# Substitutions in a nanobody against outer arm dynein light chain 1

The target was outer arm dynein light chain 1 from Trifolieae.

Target sequence (possibly a single domain): MSNIIGDLREKAKVRVTGTVTGGTDGSSRVQWYKSYLSTLDENNLAALSTSTAVAKAFRIPPGAIGCYIVAKFTPMSPDGRSGEPTFVISDRTIECREG

Starting nanobody, numbered sequentially along the chain: EVQLVESGGGLVQAGDSLRLSCTASGRTSGIALMAWFRQAPGKEREFVSVIELFSGSTDYADSVRGRFSISADSAKNTVYLQMNSLKPEDTAVYYCAVLNYIVQGRYYDEGEYKHWGQGTQVTVSS

All structures and outcomes below are computational predictions, and none was tested experimentally.

## 1. L to E at position 33

In the starting design, which served as the initial baseline, L33 of CDR1 packed against target M1. With glutamate there, predicted association was strongly disfavored. No reliable pose emerged, but a carboxylate probably suited the nonpolar methionine poorly.

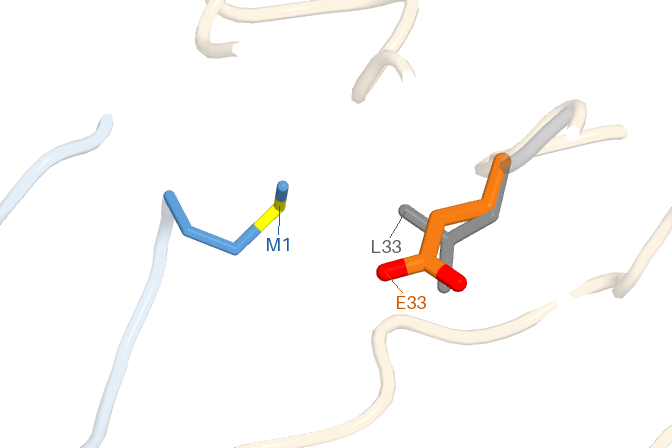
L (gray) to E (orange) at position 33, overlaid on the baseline pose, with target M1 in blue. Only one of the repeated predictions is pictured each time, with dashes for its possible hydrogen bonds; the description keeps to bonds found in a majority of the models.

## 2. Y to L at position 101

Y101 of CDR3 lay against target T39, L40, F87 and I89. After substitution with leucine, predicted affinity was lower. The variant could not be placed with confidence; leucine may have been too small to cover this largely hydrophobic patch.

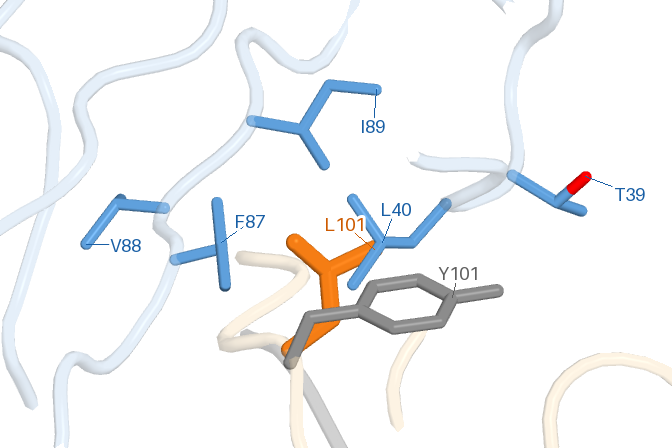
Y to L at position 101, with target T39, L40, F87, V88 and I89.

## 3. Y to W at position 101

The same tyrosine was next replaced with tryptophan, which presumably made the binder inferior to the baseline. W101 retained target T39, L40 and F87 but lost I89. Together with the leucine result, this suggested that tyrosine's shape mattered beyond hydrophobicity alone.

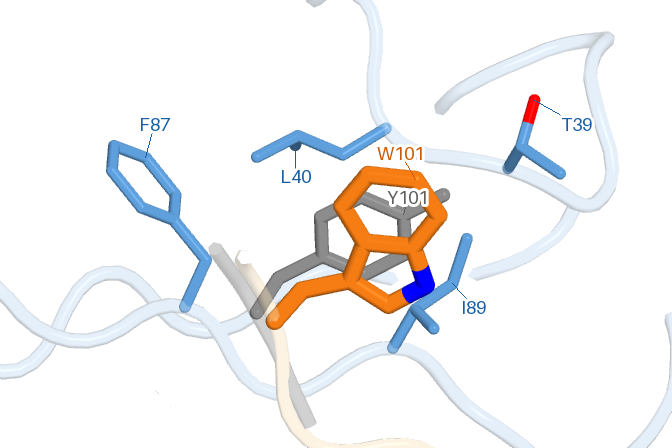
Y to W at position 101, with target T39, L40, F87 and I89.

## 4. R to N at position 106

R106 of CDR3 hydrogen-bonded to the backbone of target S38, S90 and D91. For the asparagine variant, computed binding was much lower. Its pose was uncertain, but a short amide probably could not bridge two target loops as arginine had.

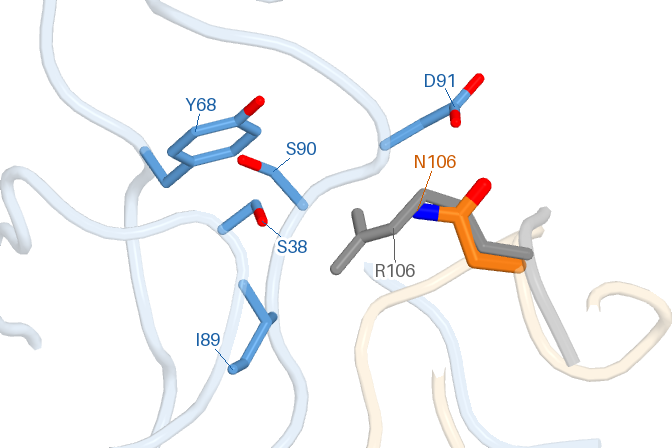
R to N at position 106, overlaid on the baseline pose, with target S38, Y68, I89, S90 and D91.

## 5. N to K at position 100

N100 of CDR3 only grazed target L40. Lysine appeared neutral for predicted binding and was not retained. It made the same marginal contact, which probably explained the tolerance.

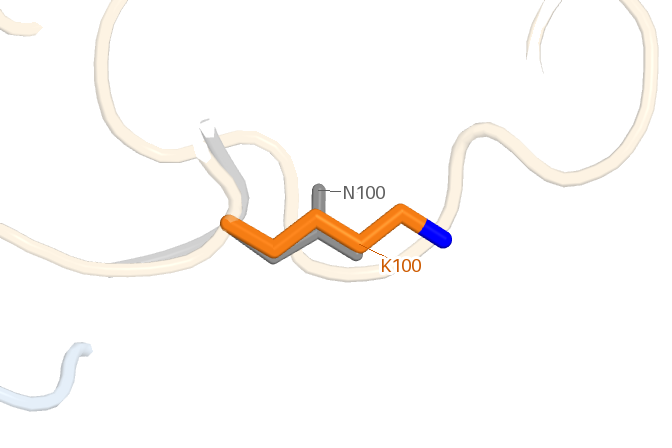
N to K at position 100, with no target residue near enough to draw.

## 6. L to V at position 33 and S to T at position 55

Binder L33 contacted target M1, while S55 of CDR2 brushed target G18. With both substitutions, modelled association was disfavored relative to the baseline. T55 packed against target T19 and V20, but V33 had no stable contact. Losing the methionine contact may have outweighed the gain, although neither substitution was examined alone.

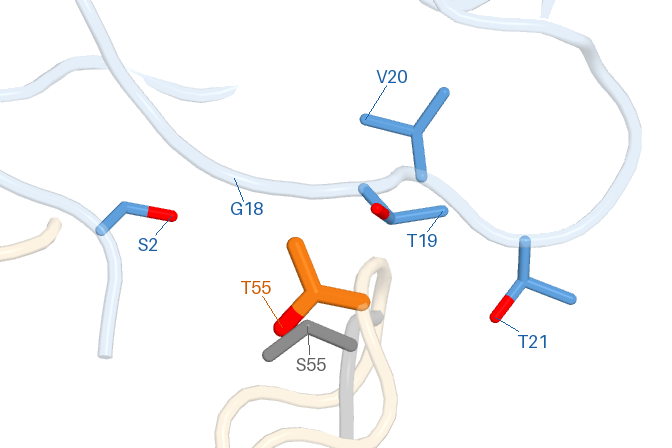
S to T at position 55, with target S2 and G18 through T21.

## 7. Q to P at position 104

Q104 of CDR3 packed against target N3 and I4 and hydrogen-bonded to the target backbone at I4 and I89. After substitution with proline, predicted affinity was higher, and this variant became the baseline.

P104 rested against target N3 and V88 without either hydrogen bond, and binder E52 stopped packing against target S2. Nonpolar contact with V88 or a stiffer loop may have compensated.

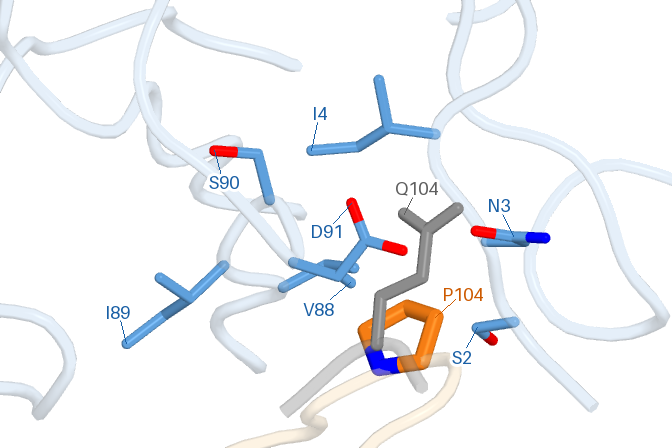
Q to P at position 104, with target N3, I4, V88 and I89.

## 8. A to L at position 32 and V to A at position 50

A32 of CDR1 and V50 of CDR2 made only glancing contacts, with target T86 and M1 respectively. The paired substitutions were predicted to make the binder far inferior to the baseline. No dependable pose was obtained. Crowding by leucine or lost loop support from valine was plausible, but their effects could not be separated.

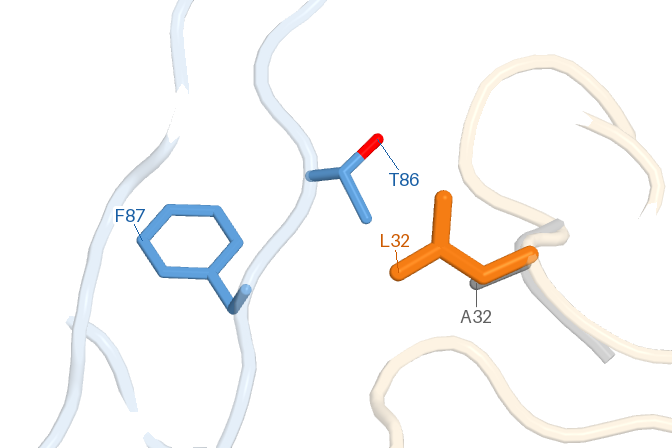
A to L at position 32, overlaid on the baseline pose, with target T86 and F87.

## 9. S to N at position 55 and D to S at position 109

In the baseline, binder S55 touched and hydrogen-bonded to target T19, whereas D109 of CDR3 had no persistent contact. For the double variant, computed binding was higher, and both substitutions were carried forward.

N55 packed against target T19 and V20, hydrogen-bonded to the backbone of G18 and T19, and bonded to T21 through its own backbone. S109 still lacked a steady partner. An amide, which can both donate and accept hydrogen bonds, plausibly suited this target loop, although removing the charge at position 109 may also have contributed.

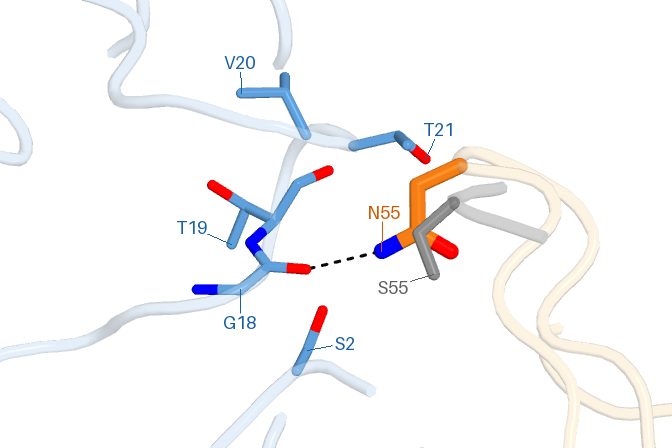
S to N at position 55, with target S2 and G18 through T21.

## 10. V to I at position 103

V103 of CDR3 lightly contacted target S38, I89 and D91. Isoleucine seemed to leave predicted binding about the same and was not kept. It skimmed target I89 and D91. Binder N55 gained a hydrogen bond to target S2, while binder S57 lost its packing against M1 and binder R106 its bond to S90. These shifts may have roughly cancelled.

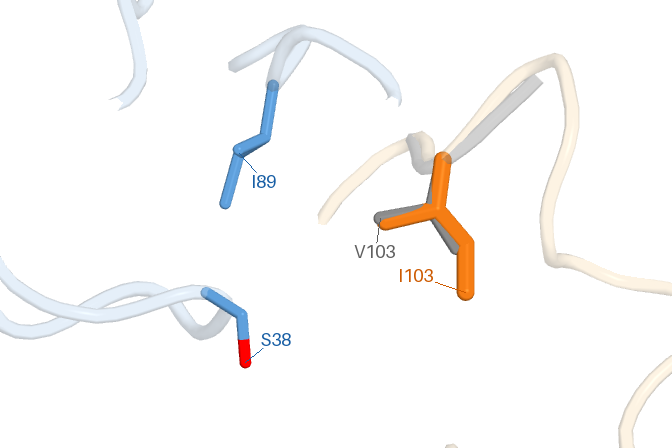
V to I at position 103, with target S38 and I89.

## 11. S to R at position 57

S57 of CDR2 packed against target M1 and hydrogen-bonded to its backbone. With arginine there, predicted association was disfavored relative to the baseline.

R57 touched target M1 and G18 and bonded instead to the backbone of G18 and V20. Binder V50 and D59 gained contact with target M1, but binder L33 lost it, and binder R106 lost its bond to target D91. The long side chain may have unsettled the existing fit despite adding contacts.

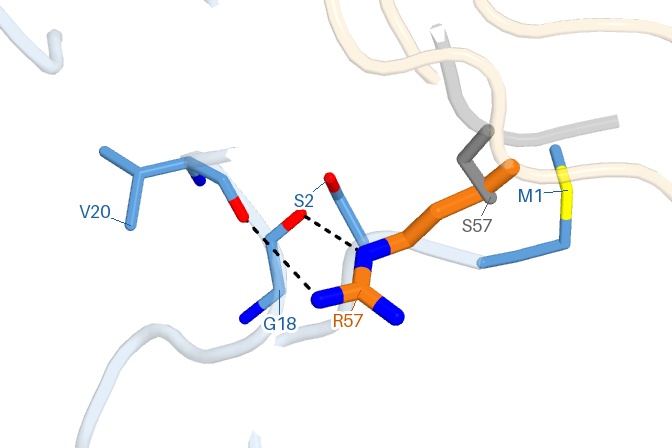
S to R at position 57, with target M1, S2, G18 and V20.

## 12. N to W at position 100 and P to D at position 104

Binder N100 lay at the edge of target L40, and binder P104 contacted target N3 and V88. After both substitutions, expected affinity was much lower. The complex could not be modelled reliably. Tryptophan's bulk, an acidic group near target V88 and D91, or both could have been responsible.

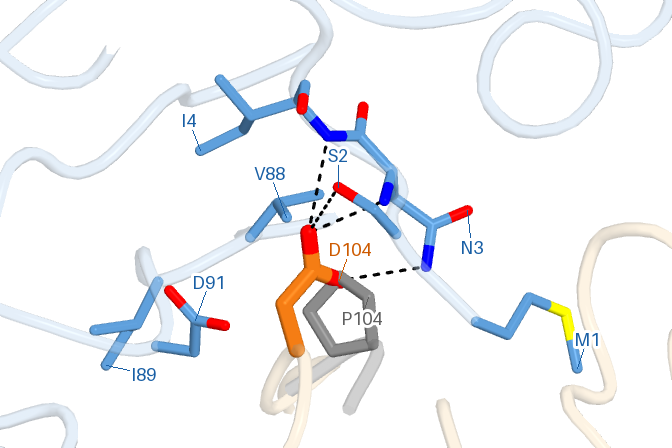
P to D at position 104, with target N3, V88, I89 and D91.

## 13. F to R at position 54

F54 of CDR2, initially against target T19 and V20, now touched target P75. Arginine presumably made the binder superior to the baseline and was adopted. R54 hydrogen-bonded to target T86 and the backbone of P85. Its polar reach, and perhaps its positive charge near target E84, probably suited this surface.

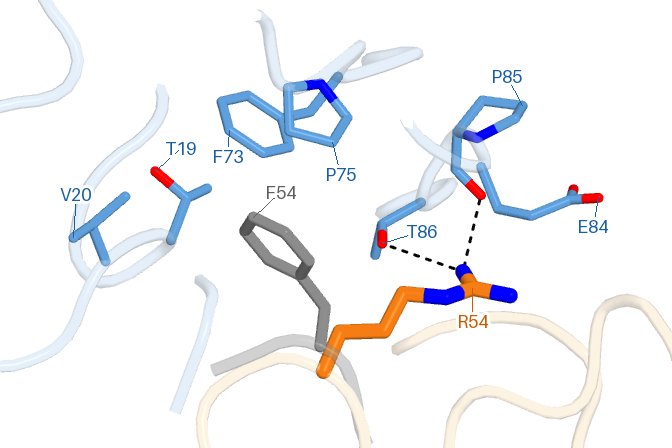
F to R at position 54, with target P75, E84, P85 and T86.

## 14. I to W at position 102

I102 of CDR3 packed against target M1, S2, T86 and V88, while its backbone paired with the target strand at F87 and I89. For the tryptophan variant, predicted binding was much lower.

W102 preserved the pairing and added a bond to the backbone of target S2, but lost T86. Binder L33 lost target M1, binder G105 lost its bond to target D91, and binder R54 switched its backbone partner from target P85 to E84. The large ring probably strained a closely fitted site.

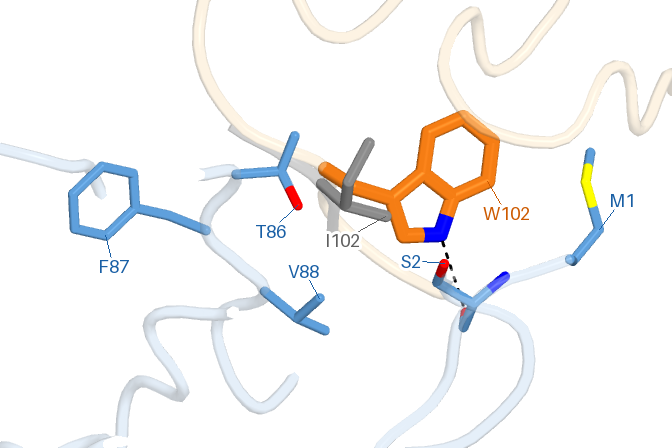
I to W at position 102, with target M1, S2, T86, F87 and V88.

## 15. I to D at position 102

Replacing the same isoleucine with aspartate appeared to hurt modelled binding severely. No trustworthy pose resulted. Aspartate likely removed nonpolar packing and buried a charge between target M1 and V88.

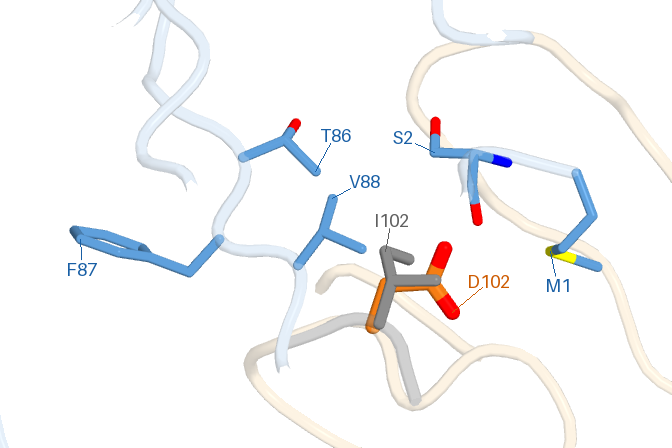
I to D at position 102, overlaid on the baseline pose, with target M1, S2, T86, F87 and V88.

## 16. P to K at position 104

Binder P104 sat against target N3 and V88. With lysine there, predicted association was favored over the baseline, and the substitution was retained.

K104 packed against target M1 and N3, and binder N100 settled onto target L40. Binder L33 and I102 lost target M1 and T86, respectively. Neither proline's rigidity nor its V88 contact therefore seemed essential. Attraction to nearby target D91 was possible, but the contacts did not clearly explain the gain.

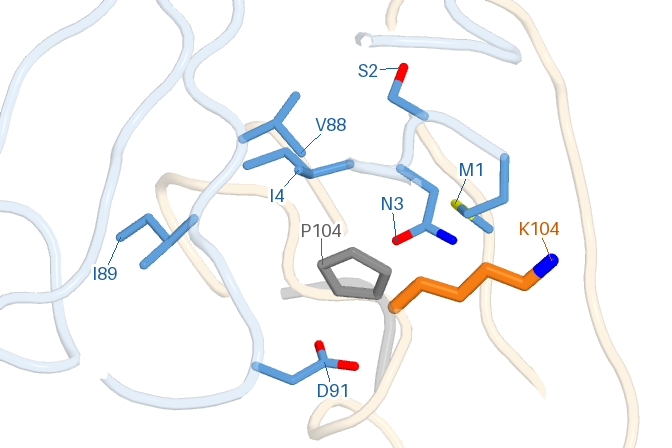
P to K at position 104, with target M1, N3, V88 and D91.

## 17. R to F at position 54

In the new baseline, binder R54 lay against target E84. After reversion to phenylalanine, predicted affinity was lower, so arginine stayed.

F54 packed against target F73 and P75. Binder L33, E52 and I102 regained packing with target M1, S2 and T86, respectively, while binder G105 lost its bond to target D91. The result again suggested that a polar, cationic group was worth more here than aromatic packing.

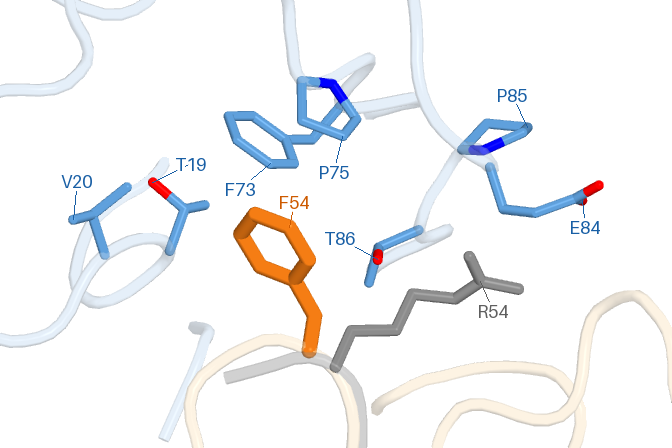
R to F at position 54, with target F73, P75 and E84.

## Final design and target preferences

The best design was variant 16, predicted to bind far better than the start and modelled with a confident interface. It carried F to R at position 54, S to N at position 55, Q to K at position 104 and D to S at position 109.

Final sequence: EVQLVESGGGLVQAGDSLRLSCTASGRTSGIALMAWFRQAPGKEREFVSVIELRNGSTDYADSVRGRFSISADSAKNTVYLQMNSLKPEDTAVYYCAVLNYIVKGRYYSEGEYKHWGQGTQVTVSS

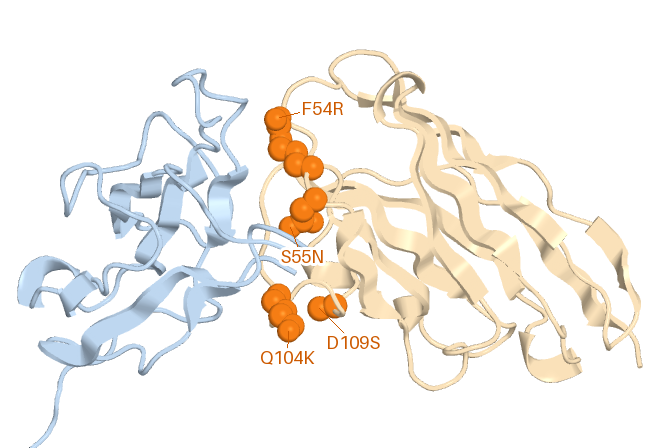
The final complex, with the target pale blue, the binder pale orange and side chains that differ from the start as orange spheres.

The predictions favored a CDR3 anchored along the target strand from T86 to I89. This called for a medium-sized nonpolar residue such as isoleucine at position 102, tyrosine at 101 over the hydrophobic patch, and arginine at 106 to reach the backbone of two loops. At position 104, lysine was preferred to proline, and proline to glutamine.

In CDR2, the models favored arginine at 54 near target E84 and a small serine at 57. Asparagine at 55 was also favored, though only examined together with serine at 109. Binder E52 and Y107 contacted the target's N terminus but were never varied.

The predictions argued against acidic residues at 33 or 102, tryptophan at 101 or 102, shorter side chains at 101 or 106, and arginine at 57. The paired substitutions at 33 and 55, 32 and 50, and 100 and 104 were also disfavored. Additional contacts alone did not reliably improve predicted binding.